A minibinder against a bacterial cyclic nucleotide-binding domain

The target is a bacterial cyclic nucleotide-binding domain-containing protein, possibly a single domain of it. The site is a broad, largely hydrophobic surface of helices and neighboring strands, with charged residues along its edges.

Target sequence: MKEEERLYKKFGQSFPAGTILFEEGQSCTGMYIIRKGRVRLAKKTGKGECTIETLGEGDFFGEMACLMGQPRSINAVVEEESQILVVEPEVLDRLFRGNSGMGLKVLGNLASRLKKAYEIIARLMEEAEQSVKKESSPR

Starting binder, 93 residues with three helices: MNFDFDFTFSAKEMEQFLRFAEGDEDGDDFLDEEVLLEKIEDIYELLQQYREVFEALEDYIAKNIKDESIIAFVEEAFEYRENAIKLANKLLQ

A model of the two together, with the target as the first chain:
Amino acid sequence: MKEEERLYKKFGQSFPAGTILFEEGQSCTGMYIIRKGRVRLAKKTGKGECTIETLGEGDFFGEMACLMGQPRSINAVVEEESQILVVEPEVLDRLFRGNSGMGLKVLGNLASRLKKAYEIIARLMEEAEQSVKKESSPR
Amino acid sequence: MNFDFDFTFSAKEMEQFLRFAEGDEDGDDFLDEEVLLEKIEDIYELLQQYREVFEALEDYIAKNIKDESIIAFVEEAFEYRENAIKLANKLLQ
């Protein structure tokens, strides 16, 4: 209980709205767990950015670049003043070696995000089809 | 088929995670290893059953759709699936 406060002081950081935690193409600098606030995951497009997901309390992100040794695939932007736990790459590697439950949580999160992305793709494609039909109507 | 896992960190889980990160405790208290492996296998099988369908769909959309938002979601979906397969392989050894 009091240990909770100590841990959050050690690992937690406050980030103001508008902070860019990382950008596409950067190397892993750690994994993030949101204690309070909101973070937007977005990809660059020709016209700006496309928001892929907005994350809140209890959500985590940024683990895949570290776990897979790959560049960041997405931008992470703080949407409102947030308290976020920052787990450095060395600590994250040790954790995943010793905790199968963490592996499952990450795997489940990936599967959930994949399912959500496909549902959104299907919806956007349906909306685009309907817009074409409306534009081709007389008047 | 059944994705009813809690994918967020509770306050208790965050605390346990951070203690394990400091090296204070072994962090597997909440694990039933047999159940864990079964759920990993379920996710792995789902991803493998749809692998060719997902790849063909993503390739078709990327080549034939110019909506930048759709393309961005397709790119992320591809990354999620690729990484989920790799992670599942690591967890199943």

All structures and binding changes here come from computer prediction, and none is measured at the bench. Each mutant is built on and compared with the reference, the best design so far. Mutations are always in the binder, and target residues are marked as such.

E22D+A72V+N83G is predicted to boost binding. At the end of helix 1, D22 keeps the salt bridges to target R6 and K10 and also meets target L7. In helix 3, V72 adds a hydrophobic contact with target I52, while G83 largely gives up target M64. Closer packing may explain the gain, though no mutation is isolated. This mutant becomes the reference.

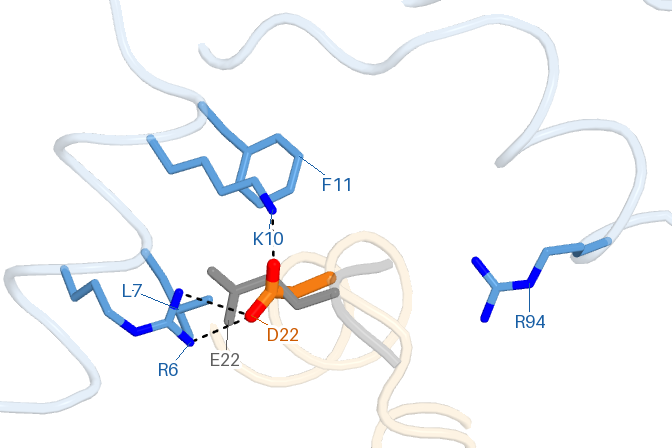
E22D beside target R6, L7, K10 and F11, with the old side chain gray, the new one orange and target residues blue. The close-ups each come from a single predicted structure, whose polar contacts are dashed; the discussion ignores those that don't recur across predictions.

With L47I+F54S+L91N, predicted binding is much weaker. Position 47 stays peripheral, and S54 gains a hydrogen bond to target Y118. At the end of helix 3, L91 lies against target F96, G103 and L107, whereas polar N91 only grazes the surface. Losing that hydrophobic cover is a plausible cause.

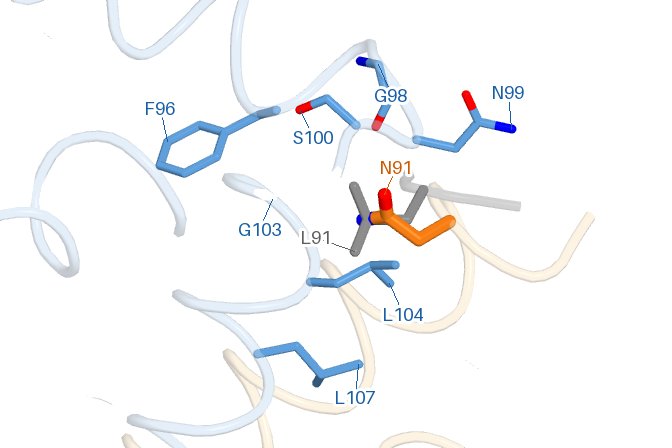
L91N with target F96, G103 and L107.

F17W+S69E+F73H is far less likely to bind, by the model. The larger W17 leaves the hydrophobic patch of target I33, V87 and L95 and lies toward target K105. E69 brings a charge against target C50 and L124. H73 still reaches target I52, I120 and I121, but is more polar than phenylalanine and probably suits them less well.

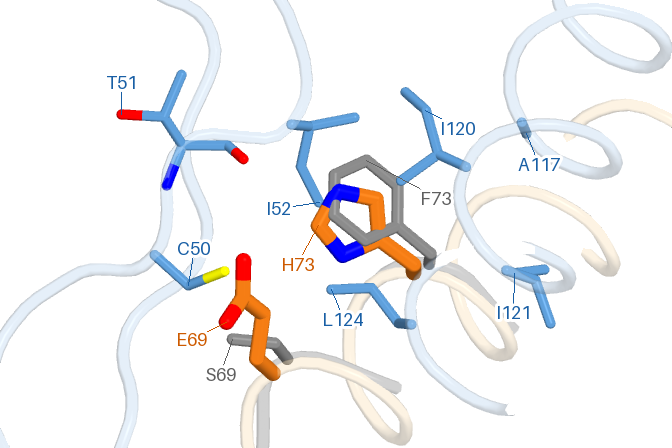
F73H and S69E with target C50, I52, I120, I121 and L124.

E68H+E79R+L91V is predicted to diminish binding sharply. H68 loses the hydrogen bonds to target T45 and G46, while R79 adds one to target Q70. V91 touches target G103 but no longer F96 or L107. As with asparagine, the position seems to miss leucine's hydrophobic reach.

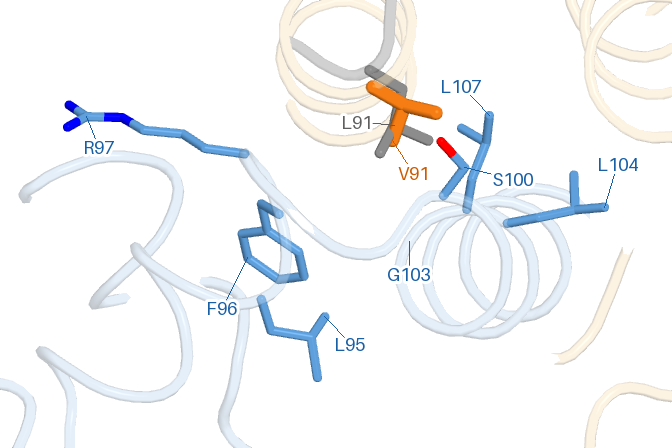
L91V with target F96, G103 and L107.

Predicted binding is much weaker for F7Q+E82Y+G83W. Q7, in the N-terminal loop, loses the contacts with target G108, N109 and S112, and Y82 finds no lasting partner. W83 presses against target M64, M68 and Q70. The binder repositions, perhaps to accommodate this bulk, and F9 leaves target I33.

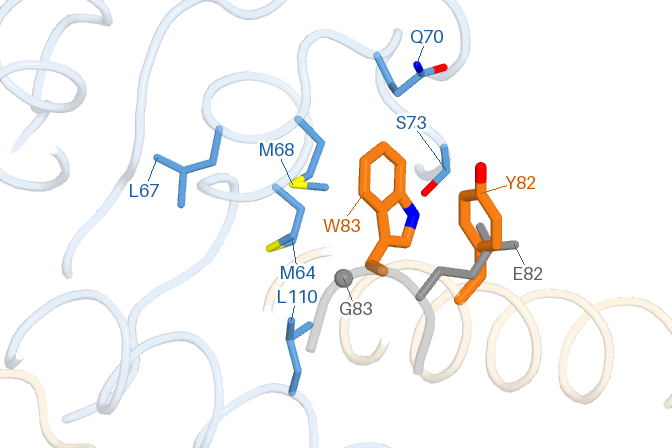
G83W and E82Y with target M64, M68 and Q70.

E13D+D28N+D29T is also predicted to diminish binding greatly. D13 keeps the salt bridge to target K105. In the loop after helix 1, N28 loses hydrogen bonds to target S100 and M102, and T29 loses a backbone bond to target G101. Farther off, T8 lets go of target G58 and K105, so the cost may extend beyond the mutated loop.

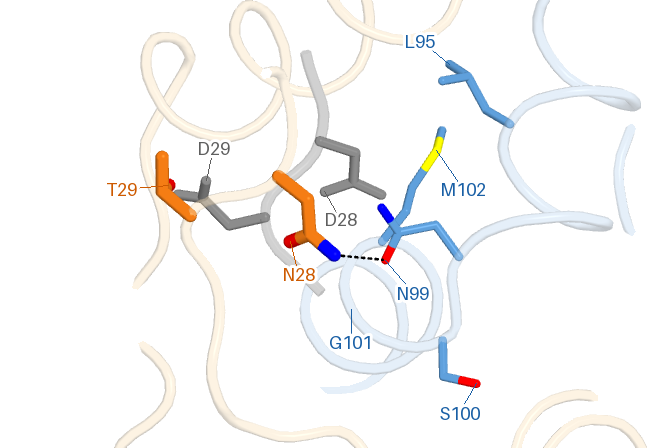
D28N and D29T with target S100, G101 and M102.

By the model, T8Y+A21F+D22F is much less likely to bind. Y8 comes away from the target, and position 22 loses its salt bridges to target R6 and K10. The binder settles differently, with F22 taking over the patch of target I33, F60 and M102 that F9 occupied, and F21 against target I33 and L85. The end of helix 1 seems unable to hold these rings in its original place.

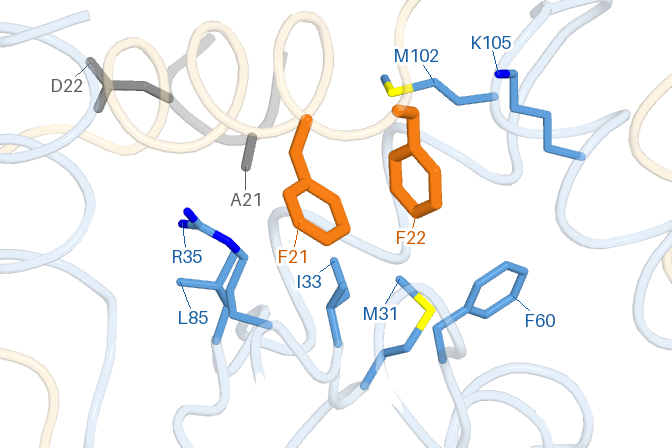
D22F and A21F with target I33, F60, L85 and M102, the old binder overlaid on the new pose.

F3R+F30L+Y80L leaves predicted binding about unchanged. R3 drops the contact with target A111, and L30 only brushes target N99. In helix 3, L80 covers target R113 and L114 as tyrosine does. None of these three rings appears essential, and the reference stays.

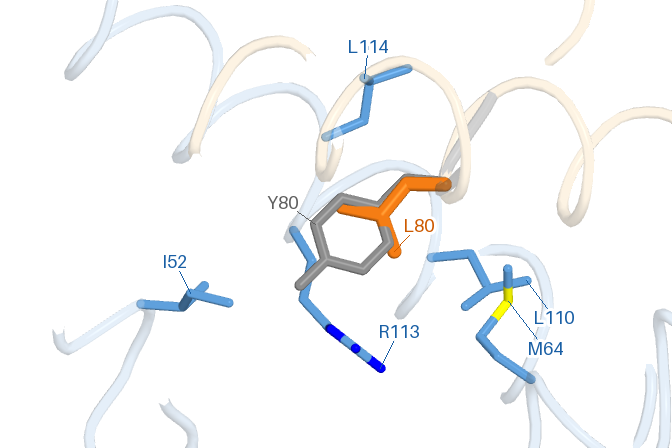
Y80L with target R113 and L114.

For F7Y+D28S+L87F, predicted binding is weaker. Y7 keeps the old contacts, and F87 adds target G103 to the L67, F96, V106 and L107 that leucine touches. S28 loses the hydrogen bonds to target S100 and M102. That loss, or a poorer fit of the rigid ring at 87, may be responsible.

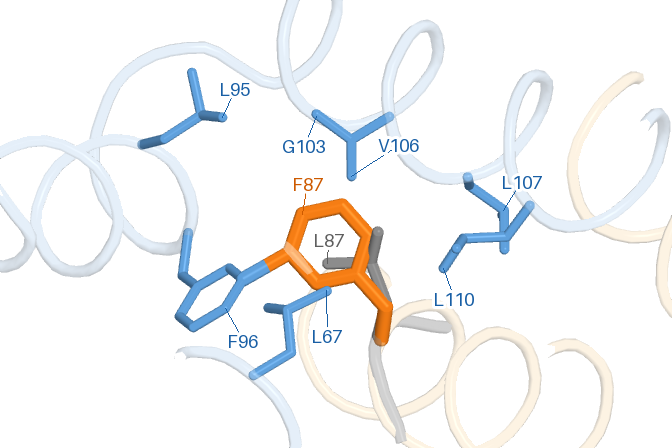
L87F with target L67, F96, G103, V106 and L107.

L31F+L57F+E76G is predicted to diminish binding substantially. F31 loses target L104 and a backbone bond to target N99, while F57 keeps target I121 and M125. G76 gives up both the salt bridge to target K43 and the contact with target I52, and glycine may also loosen helix 3.

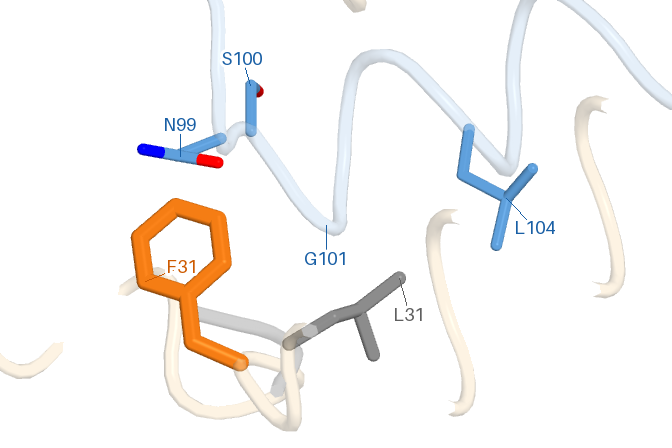
L31F with target N99, S100, G101 and L104.

M14Y+L18V+L87V is less likely to bind, by the model. Y14 retains methionine's partners. V18, in helix 1, withdraws from target L7, Y8, F11 and L85 toward target K9 and K10, and V87 loses target V106. The valines are probably too short to fill the spaces the leucines occupy.

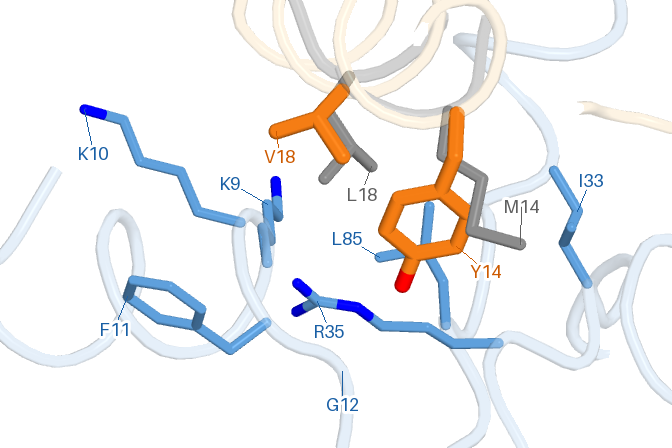
M14Y and L18V with target K9, K10, F11, I33, R35 and L85.

With K39Q+V53E+E79L, predicted binding is stronger. Q39 still meets target L104, E53 leaves target Y118, and L79 gives up a hydrogen bond to target S73. These local changes do not explain the gain. Elsewhere, however, F54 and A77 close around target Y118 and E58 hydrogen-bonds to it, which may help. The bonds from D28, D29 and L31 to the backbone of target residues 99 to 102 disappear, so they seem dispensable here. This mutant becomes the reference.

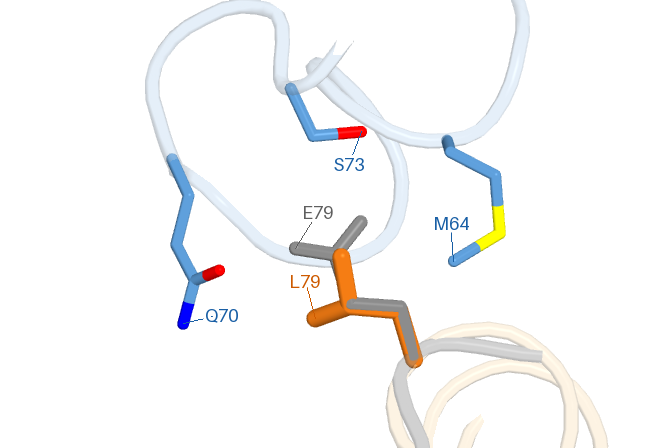
E79L with target M64, Q70 and S73.

F7I+Q39I+E58Q is predicted to diminish binding severely. I7 keeps target G108 but loses N109, and I39 stays on target L104. In helix 2, Q58 fails to keep the hydrogen bond to target Y118, perhaps because an amide is a weaker acceptor than a carboxylate. The binder also moves, breaking contacts made by T8 and F9.

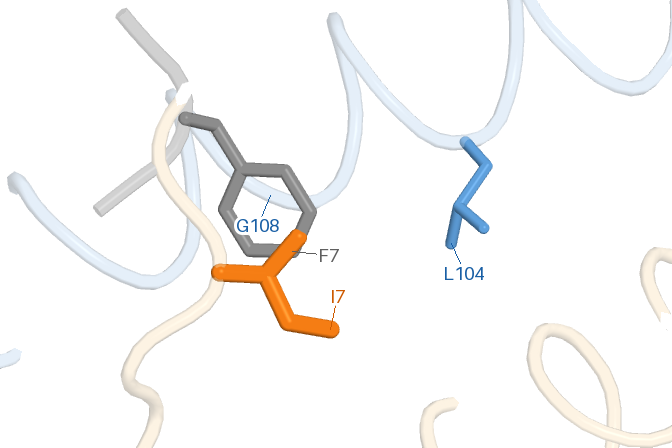
F7I with target L104 and G108, the old binder overlaid on the new pose.

Predicted binding is weaker with A21I+Y50A+F54H. I21 still touches target F11 and V91 but loses a backbone bond to target R94. A50 and H54 both hydrogen-bond to target Y118, while the bonds to it from E58 and R81 disappear. The original arrangement around this tyrosine may suit it better.

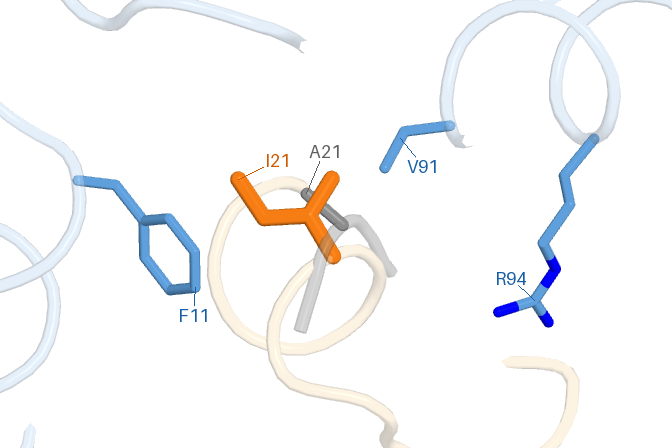
A21I with target F11, V91 and R94.

F30Q+L36Y+I70W is far less likely to bind, by the model. Q30 stays on target N99, and Y36 trades target G101 for G98, N99, S100 and L104. At the start of helix 3, W70 keeps target L124 but loses M125. E58, A77 and R81 all release target Y118, suggesting that the added bulk unsettles the helices.

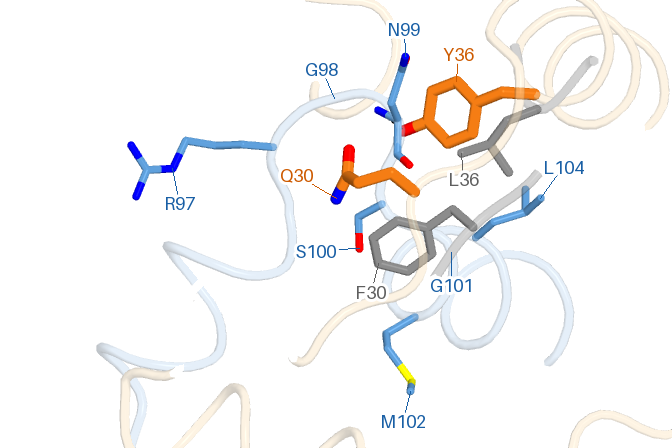
L36Y and F30Q with target G98, N99, S100, G101 and L104.

F5P+F7K+E15D makes little difference to predicted binding. P5 touches target G108. K7 forms a salt bridge with target E53 but sits near the positive target K116. D15 gains a hydrogen bond to target Y8 while remaining near the negative target E4. Position 7 can apparently do without a ring, at least in this combination, and the reference stays.

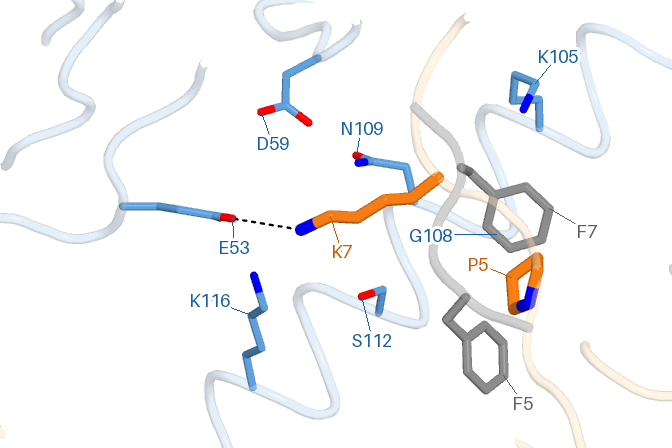
F7K and F5P with target E53, G108, N109 and K116.

The best design carries E22D+K39Q+V53E+A72V+E79L+N83G. Its predicted binding is much stronger than that of the starting binder, and its modelled interface is confident.

Final sequence: MNFDFDFTFSAKEMEQFLRFADGDEDGDDFLDEEVLLEQIEDIYELLQQYREEFEALEDYIAKNIKDESIIVFVEEAFLYREGAIKLANKLLQ

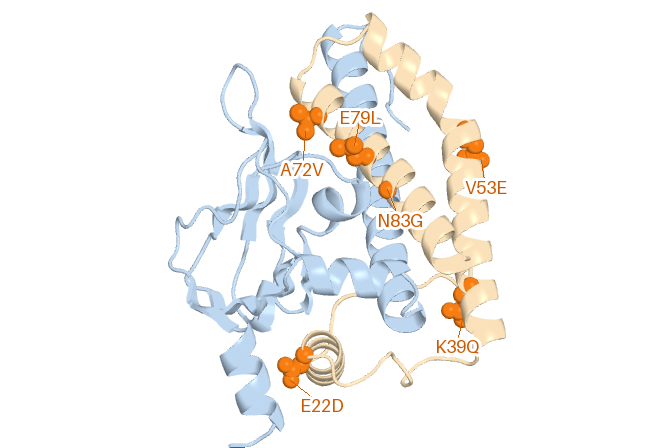
The final complex, with the target pale blue, the binder pale orange and side chains that differ from the start as orange spheres.

The predictions favor a binder that covers several hydrophobic patches with side chains of closely matched size, although grouped mutations make each position's role an inference. Near the N-terminus, they favor phenylalanines at 9 and 17 over target I33 and M102, leucine at 18 against target L7, Y8 and F11, and backbone hydrogen bonds from T8 and F9 to target K105 and G58. In helix 3, they favor I70, V72 and F73 along target C50, I52 and I120 to M125, and leucines at 87 and 91 around target L107.

The favored polar contacts pair acidic side chains at 13, 22 and 76 with target K105, R6/K10 and K43, respectively, while E58 and R81 hydrogen-bond to target Y118 beside F54. Positions 3, 5, 15, 30 and 80 look more tolerant. The predictions argue against shortening the interface leucines, putting polar residues at 73 or 91, removing the salt bridge at 22, and placing large rings at 21, 36, 70 or 83, even when those rings make new contacts.